The target is flavodoxin from Eubacteriales.

Target sequence: MKPVVLYASRYGHTQRYAQWLGESLGCPVWNVKGLSPASLASYDTIVLGGSLYAGCMGGLSFLTRHAKAQKWVLFTCGAADPALEVIRQNIRDNVEKALPENRRDTPLFFLRGGLDYSRLSPLHRLIMWAFHQAILKKKDLTEVDRQILNTYGKTLDFTRRETLQPIVDFLQKA

Starting minibinder sequence: MDEEEKRKETRRFMLKLARIFGPFTNAHDEFEAEIDRYEASDDVSDEDMEEVEKFLDRVLTKFGIEMLNAMS

Modelled complex:
Amino acid sequence: MKPVVLYASRYGHTQRYAQWLGESLGCPVWNVKGLSPASLASYDTIVLGGSLYAGCMGGLSFLTRHAKAQKWVLFTCGAADPALEVIRQNIRDNVEKALPENRRDTPLFFLRGGLDYSRLSPLHRLIMWAFHQAILKKKDLTEVDRQILNTYGKTLDFTRRETLQPIVDFLQKA
Amino acid sequence: MDEEEKRKETRRFMLKLARIFGPFTNAHDEFEAEIDRYEASDDVSDEDMEEVEKFLDRVLTKFGIEMLNAMS
């Protein structure tokens, strides 16, 4: 097995995970942005880490266009706590919609990144403020509502190197 | 205002919230179709009110997950 780690990162959390994974695997780590597909020719396994935006995992289109000969292993990085099944299922549904039919059983891992409200656009700040106000008035909070309340307006880093171990174990099991 | 009119106002408010938050999700088109279907009806039975409330919860849950994840 000759792996390479690729990442598509918006705020650095996915990149940090990708760099840690590359250290553990002893393999190269590359940003998908500007990457020549020819660079993949000597690798048989691609581990792609993607940030989540608008429900979509970054970097998948690079794999579907340019990495048809390799095996894929995916991890997502998002601020919503993937310990909750509702959150994992949302991510899985969205990733599977974007996968080719012959790749639907691609291994997928869920990592938690961080959040920083200061990076939101003015529109997103307004809509998050409105959403937060609506949650404060609810009688019965969902688990997702509680995550919003606990994190609102903050800058938080949930990255933990230990959460990569299942990916390392999966790759070494071959 | 009688109970039926109060229910209609509540129902309209829930659908308005769904229209505000739905566009920020990966299911915007599906949610808009469901909103249009609910808006085509004046049904305010207990069953319909519960269905609209559950629909709004689905919209808000998906919005919350996807907005949190977009900040990472």

All structures here are computer models of the complex, and the binding outcomes are predicted from them rather than measured.

## Variant 1: Leu68Met

Leu68Met leaves predicted binding about the same as in the starting design. In binder helix 3, Leu68 rests against target Ala80 and Ile148. Methionine, also hydrophobic but more flexible, keeps these contacts and reaches target Gln147, while binder Met71 adds a backbone hydrogen bond to target Asp116. The additions bring no clear benefit, so the starting design remains the template, the best design so far on which each variant is built.

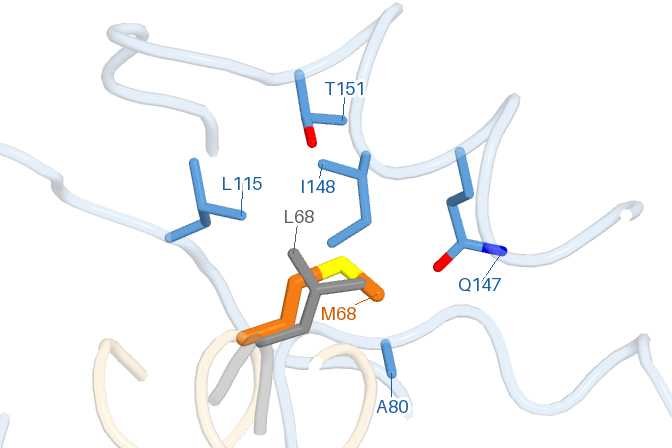
Leu68Met near target Ala80, Gln147 and Ile148, with the old side chain in gray, the new one in orange and target residues in blue. Dashes in these pictures mark polar contacts in a single prediction; the text follows the consensus of the predictions, so the two can differ.

## Variant 2: Leu60Ile

Leu60Ile is predicted to weaken binding. Either side chain at this helix 3 position touches target Phe131, but elsewhere binder Phe21 loses target Ile127 and Ala130, and binder Met71 loses target Leu115. Isoleucine branches close to the backbone, which may suit the helix less well and shift the surrounding packing. The template keeps Leu60.

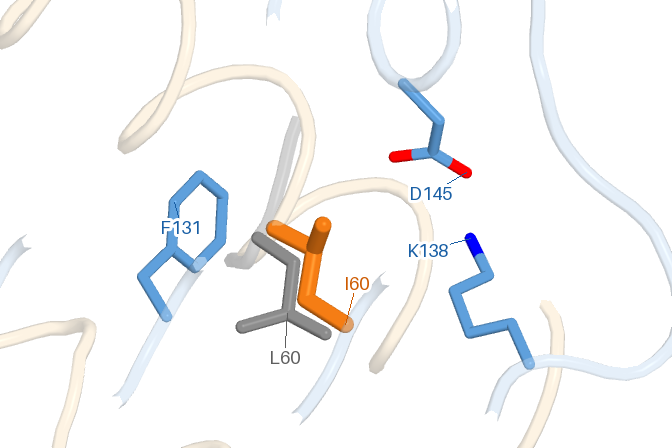
Leu60Ile with target Phe131, Lys138 and Asp145.

## Variant 3: Phe63Tyr

The predicted effect of Phe63Tyr is neutral. Phe63, in binder helix 3, lies on a hydrophobic patch formed by target Ile127, Met128 and Phe131, of which the more polar tyrosine keeps only Phe131. Binder Phe21, Phe24 and Met67 also lose some packing, while binder Phe13 picks up target Gln133, Ala134 and Lys137. These changes may offset each other, and the template stays as it is.

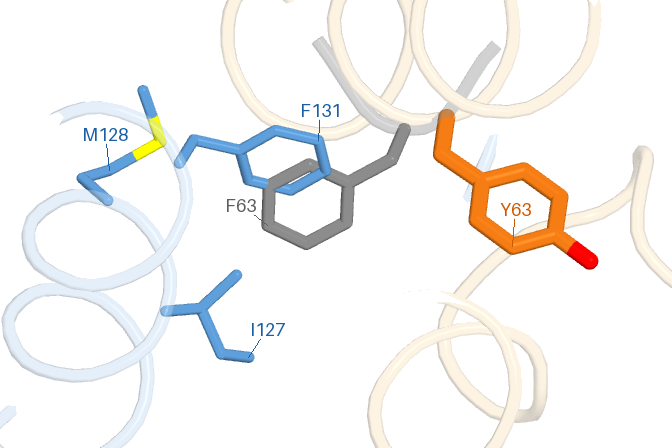
Phe63Tyr with target Ile127, Met128 and Phe131.

## Variant 4: Leu60Ile + Ala70Ile

With Leu60Ile + Ala70Ile, predicted binding is weaker. Both helix 3 positions keep their partners, target Phe131 for residue 60 and target Tyr53 for residue 70. Binder Asn26 gains contacts with target Gly55, Asn94 and Lys97, but binder Phe21 again loses target Ala130. Leu60Ile is unfavorable alone and could account for the result, so the effect of Ile70 is unclear. Neither mutation is kept.

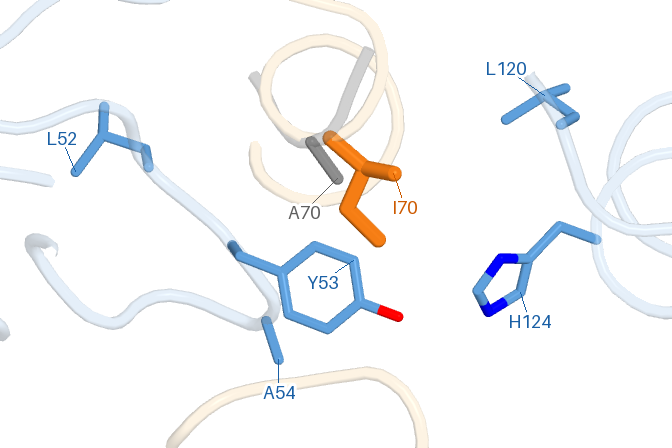
Ala70Ile with target Leu52, Tyr53, Ala54, Leu120 and His124.

## Variant 5: Ala70Ser

Ala70Ser gives a predicted gain. Serine stays against target Tyr53, as alanine does, and adds a hydrogen bond to the backbone of target Ala54. Loops often leave backbone groups free to pair, and a small hydroxyl-bearing side chain probably exploits that here. Binder Ser72 also gains a hydrogen bond from its backbone to target His13, and binder Asn26 settles against target Asn94. This variant becomes the template.

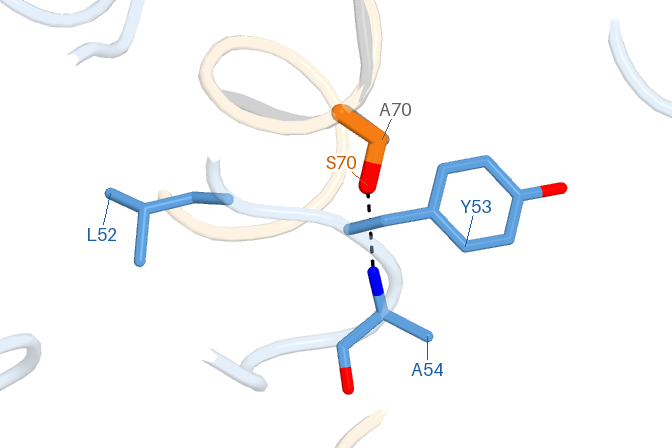
Ala70Ser with target Leu52, Tyr53 and Ala54.

## Variant 6: Phe13Tyr + Ser72Asn

Phe13Tyr + Ser72Asn makes little difference to predicted binding. Position 13, in binder helix 1, has no lasting contact with the target as either residue. At the binder's C-terminus, Ser72 hydrogen-bonds to target His13 and the Gly114 backbone, and lies against target Gly78 and Ala79. Asparagine bonds to the same partners and to the backbone of target Cys77, but gives up Ala79. One polar arrangement seems to replace another, and the template is unchanged.

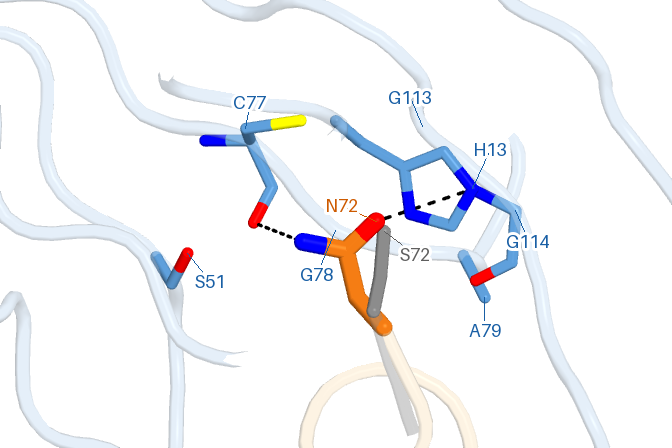
Ser72Asn with target His13, Cys77, Gly78, Ala79 and Gly114.

## Variant 7: Asn26Gly + Ser70Ala

Asn26Gly + Ser70Ala brings a large predicted loss. In the template, binder loop residue Asn26 touches target Gly55 and hydrogen-bonds to target Asn94, while binder Ser70 bonds to target Ala54. The variant cannot be placed reliably on the target, so its contacts are unknown. Both mutations remove hydrogen-bonding side chains, and glycine may also loosen the loop. Ser70Ala undoes a predicted gain, but the share due to Gly26 is not isolated. Both are dropped.

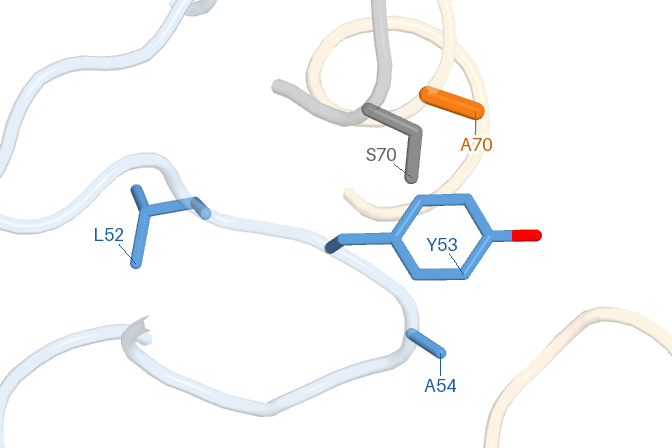
Ser70Ala with target Leu52, Tyr53 and Ala54.

## Variant 8: Phe24Tyr + Asn26Ser

Phe24Tyr + Asn26Ser is predicted to strengthen binding. In binder helix 1, Tyr24 keeps phenylalanine's contacts with target His124 and Ile127 but not Leu123. Binder Ser26 preserves the hydrogen bond to target Asn94 without asparagine's packing against target Gly55 and Asn94. Elsewhere, binder Glu66 gains packing with target Asn90 and binder Met71 with target Met128, while binder Lys62 loses a hydrogen bond to target Asn94. Helix 3 may be seated better, though neither mutation can be credited alone. Both enter the template.

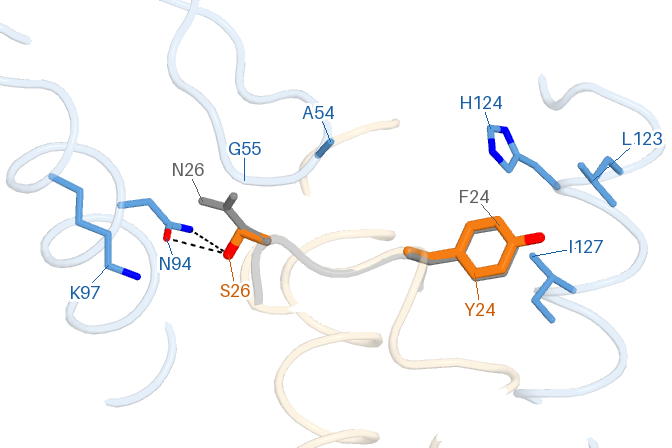
Phe24Tyr + Asn26Ser with target Gly55, Asn94, Leu123, His124 and Ile127.

## Variant 9: Phe63Ile + Asn69Gln

For Phe63Ile + Asn69Gln, the predicted effect is strongly negative. Binder Ile63 holds on to target Phe131 but loses Ile127 and Met128. Further along helix 3, Gln69 reproduces the contacts of Asn69, touching target Leu52, Gly78 and Ala80 and bonding to the backbone of target Ala79 and Ala80. Binder Asp57 loses its salt bridge to target Lys138, binder Ile65 loses target Val86, and binder Met67 shifts from target Met128 to Ile127.

Tyr63 loses the same contacts as Ile63 at no predicted cost, so these alone are an incomplete explanation. The missing aromatic ring may matter, or the longer glutamine may displace the helix. The pair is not kept.

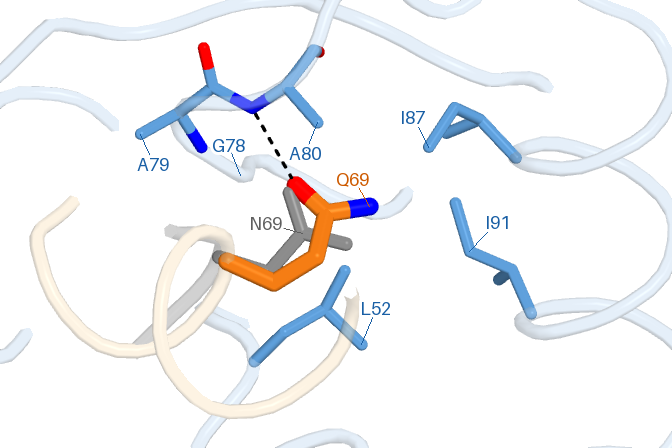
Asn69Gln with target Leu52, Gly78, Ala79 and Ala80.

## Variant 10: Ile20Leu + Glu30Ile

Ile20Leu + Glu30Ile makes predicted binding much weaker. In binder helix 1, Ile20 only grazes target Ile127, and Leu20 is similarly marginal at target Ala130. Position 30, in binder helix 2, has no persistent target contact before or after. The contacts do not explain the result, though an effect on the binder's own fold is possible. The template stands.

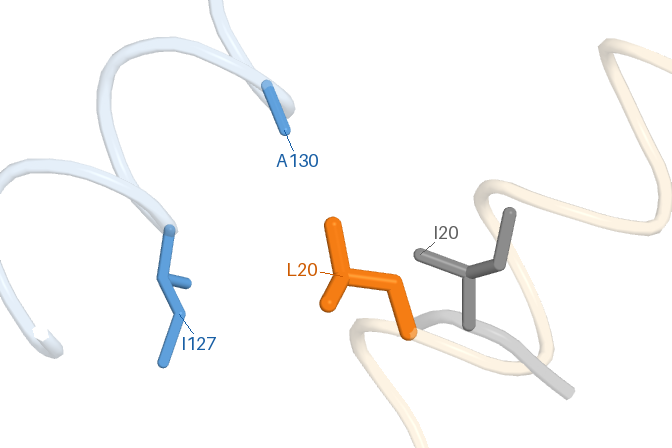
Ile20Leu with target Ile127 and Ala130.

## Variant 11: Phe13Tyr + Lys62Val

The predicted effect of Phe13Tyr + Lys62Val is positive. Binder Tyr13 just reaches target Lys137, where Phe13 has no regular partner. In binder helix 3, Lys62 brushes target Asn90 and Asn94, and valine brushes only Asn90. Such faint contacts offer little explanation. The earlier neutral variant containing Phe13Tyr hints at a role for Val62, but its template and partner mutation differ, so the credit stays open. Both mutations are carried forward.

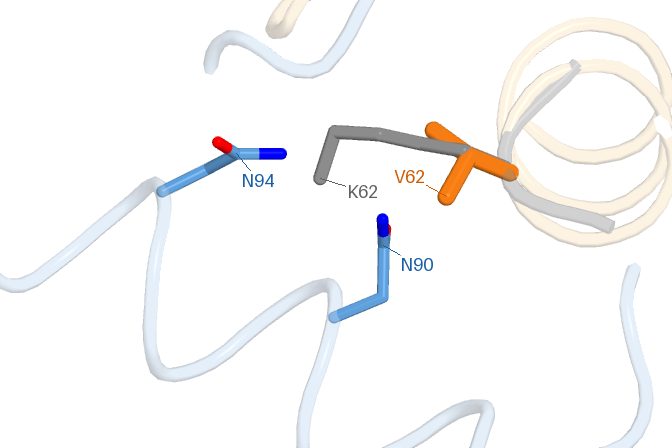
Lys62Val with target Asn90 and Asn94.

## Variant 12: Leu17Asn + Leu68Phe

Leu17Asn + Leu68Phe is predicted to weaken binding greatly. In binder helix 1, Asn17 loses leucine's light contact with target Ala134. Binder Phe68 keeps target Ala80 and Ile148 and adds Ala79, Leu115, Met128 and Gln147, yet binder Phe21 loses target Ile127 and binder Thr61 loses target Val144. A rigid ring may crowd a site that accepts leucine or methionine, or the polar Asn17 may unsettle helix 1. Neither mutation is retained.

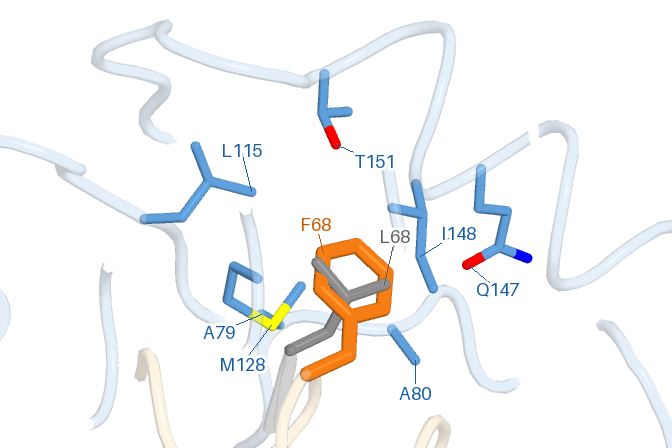
Leu68Phe with target Ala79, Ala80, Leu115, Met128, Gln147 and Ile148.

## Variant 13: Leu17Met + Gly64Ile

Leu17Met + Gly64Ile produces a large predicted loss. Binder Met17 lacks leucine's slight touch on target Ala134. In binder helix 3, Gly64 only skims target Phe131 and Ile148, whereas isoleucine presses against both and against Met128. Meanwhile, binder Phe21 and Tyr24 lose target Ile127, and Phe21 also loses target Ala130. The added bulk may wedge helix 1 away from the target, although Met17 could contribute. The template is unchanged.

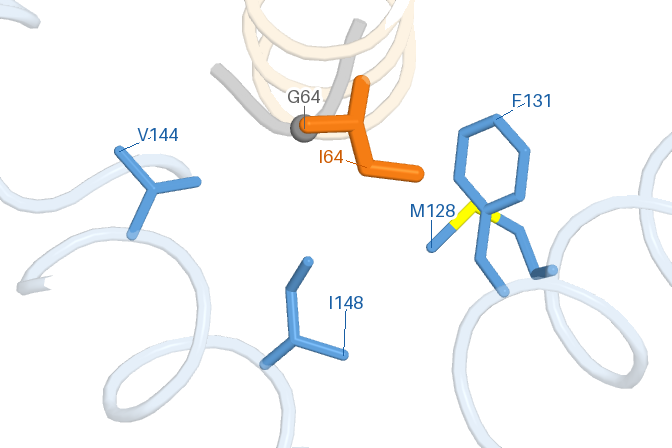
Gly64Ile with target Met128, Phe131, Val144 and Ile148.

## Variant 14: Asn69Ile

With Asn69Ile, predicted binding is far weaker. Isoleucine contacts target Leu52 and Ile91, but its side chain cannot make asparagine's hydrogen bonds to the backbone of target Ala79 and Ala80. Binder Thr61, Ile65 and Glu66 also lose packing with target Val144, Val86 and Gly55, respectively. New hydrogen bonds, from binder Tyr13 to target Lys137 and between the backbones of binder Leu68 and target Ala79, do not compensate. This single mutation suggests that the amide anchors helix 3 to the target loop, and Asn69 stays.

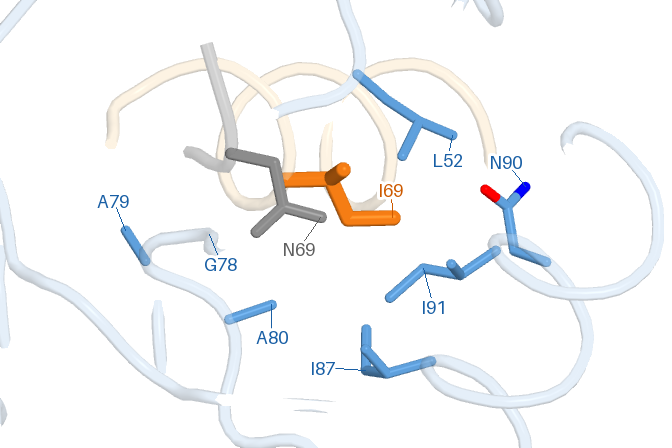
Asn69Ile with target Leu52, Gly78, Ala79, Ala80 and Ile91.

## Variant 15: Phe63His + Glu66Asp

Phe63His + Glu66Asp has a strongly negative predicted effect. Binder His63 retains only Phe131 of the target's hydrophobic patch. Also in helix 3, Glu66 lies against target Gly55 and hydrogen-bonds to target Asn90 and Asn94, all of which the shorter aspartate scarcely reaches. Binder Met67 gains contacts with target His124 and Ile127, but binder Phe21 loses target Ile127 and binder Met71 loses target Met128. Reduced reach at 66 and greater polarity at 63 are both plausible causes. Neither mutation is kept.

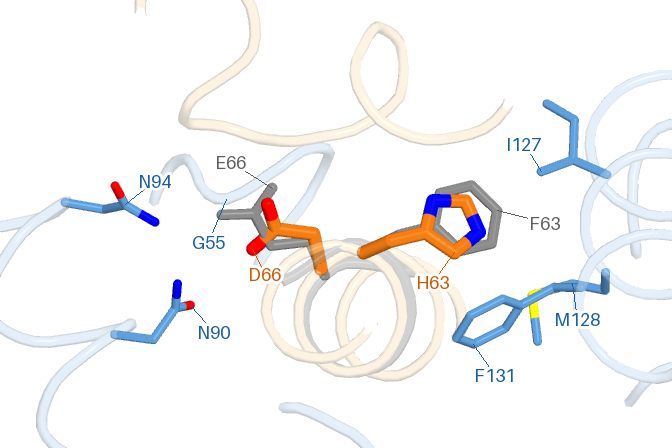
Phe63His + Glu66Asp with target Gly55, Asn90, Asn94, Ile127, Met128 and Phe131.

## Final design

The best design is variant 11, which carries Phe13Tyr + Phe24Tyr + Asn26Ser + Lys62Val + Ala70Ser. Its predicted binding is much stronger than that of the starting design, and its interface is modeled with confidence.

Final sequence: MDEEEKRKETRRYMLKLARIFGPYTSAHDEFEAEIDRYEASDDVSDEDMEEVEKFLDRVLTVFGIEMLNSMS

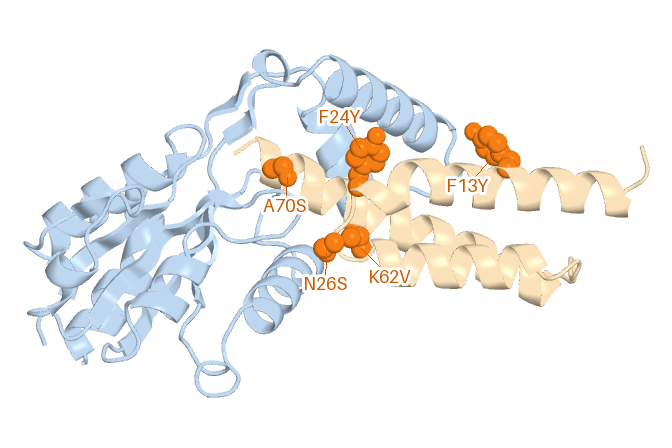
The final complex, with the target in pale blue, the binder in pale orange and the side chains that differ from the start as orange spheres.

## What this target wants

The predictions favor a binder whose helix 3 and C-terminus supply well-placed polar groups. Binder Asn69 bonds to the backbone of target Ala79 and Ala80, and binder Ser70 to that of target Ala54, both choices being supported by single mutations. Binder Glu66 has the length to reach target Asn90 and Asn94, and binder Ser26 also bonds to Asn94. At binder position 72, serine or asparagine can pair with target His13 and Gly114.

They also favor hydrophobic side chains that fit without crowding. Binder Phe21, Tyr24, Leu60, Phe63 and Met67 cover the target helix from His124 to Phe131. Binder Ile65 meets target Val86, Ile87 and Val144, and binder Met71 meets target Leu115, Tyr117 and Leu120. Leucine or methionine suits binder position 68, and binder Asp57 adds a salt bridge to target Lys138.

The clearest things to avoid are isoleucine at binder positions 60 and 69. Added bulk at 64 or 68, aspartate at 66, isoleucine or histidine at 63, glutamine at 69, glycine at 26 and the mutations tried at 17, 20 and 30 all accompany large predicted losses, but only in pairs, so individual blame is uncertain. Extra contacts at one position do not ensure a predicted gain: every variant in which binder Phe21 loses target Ile127 or Ala130 is predicted to bind more weakly.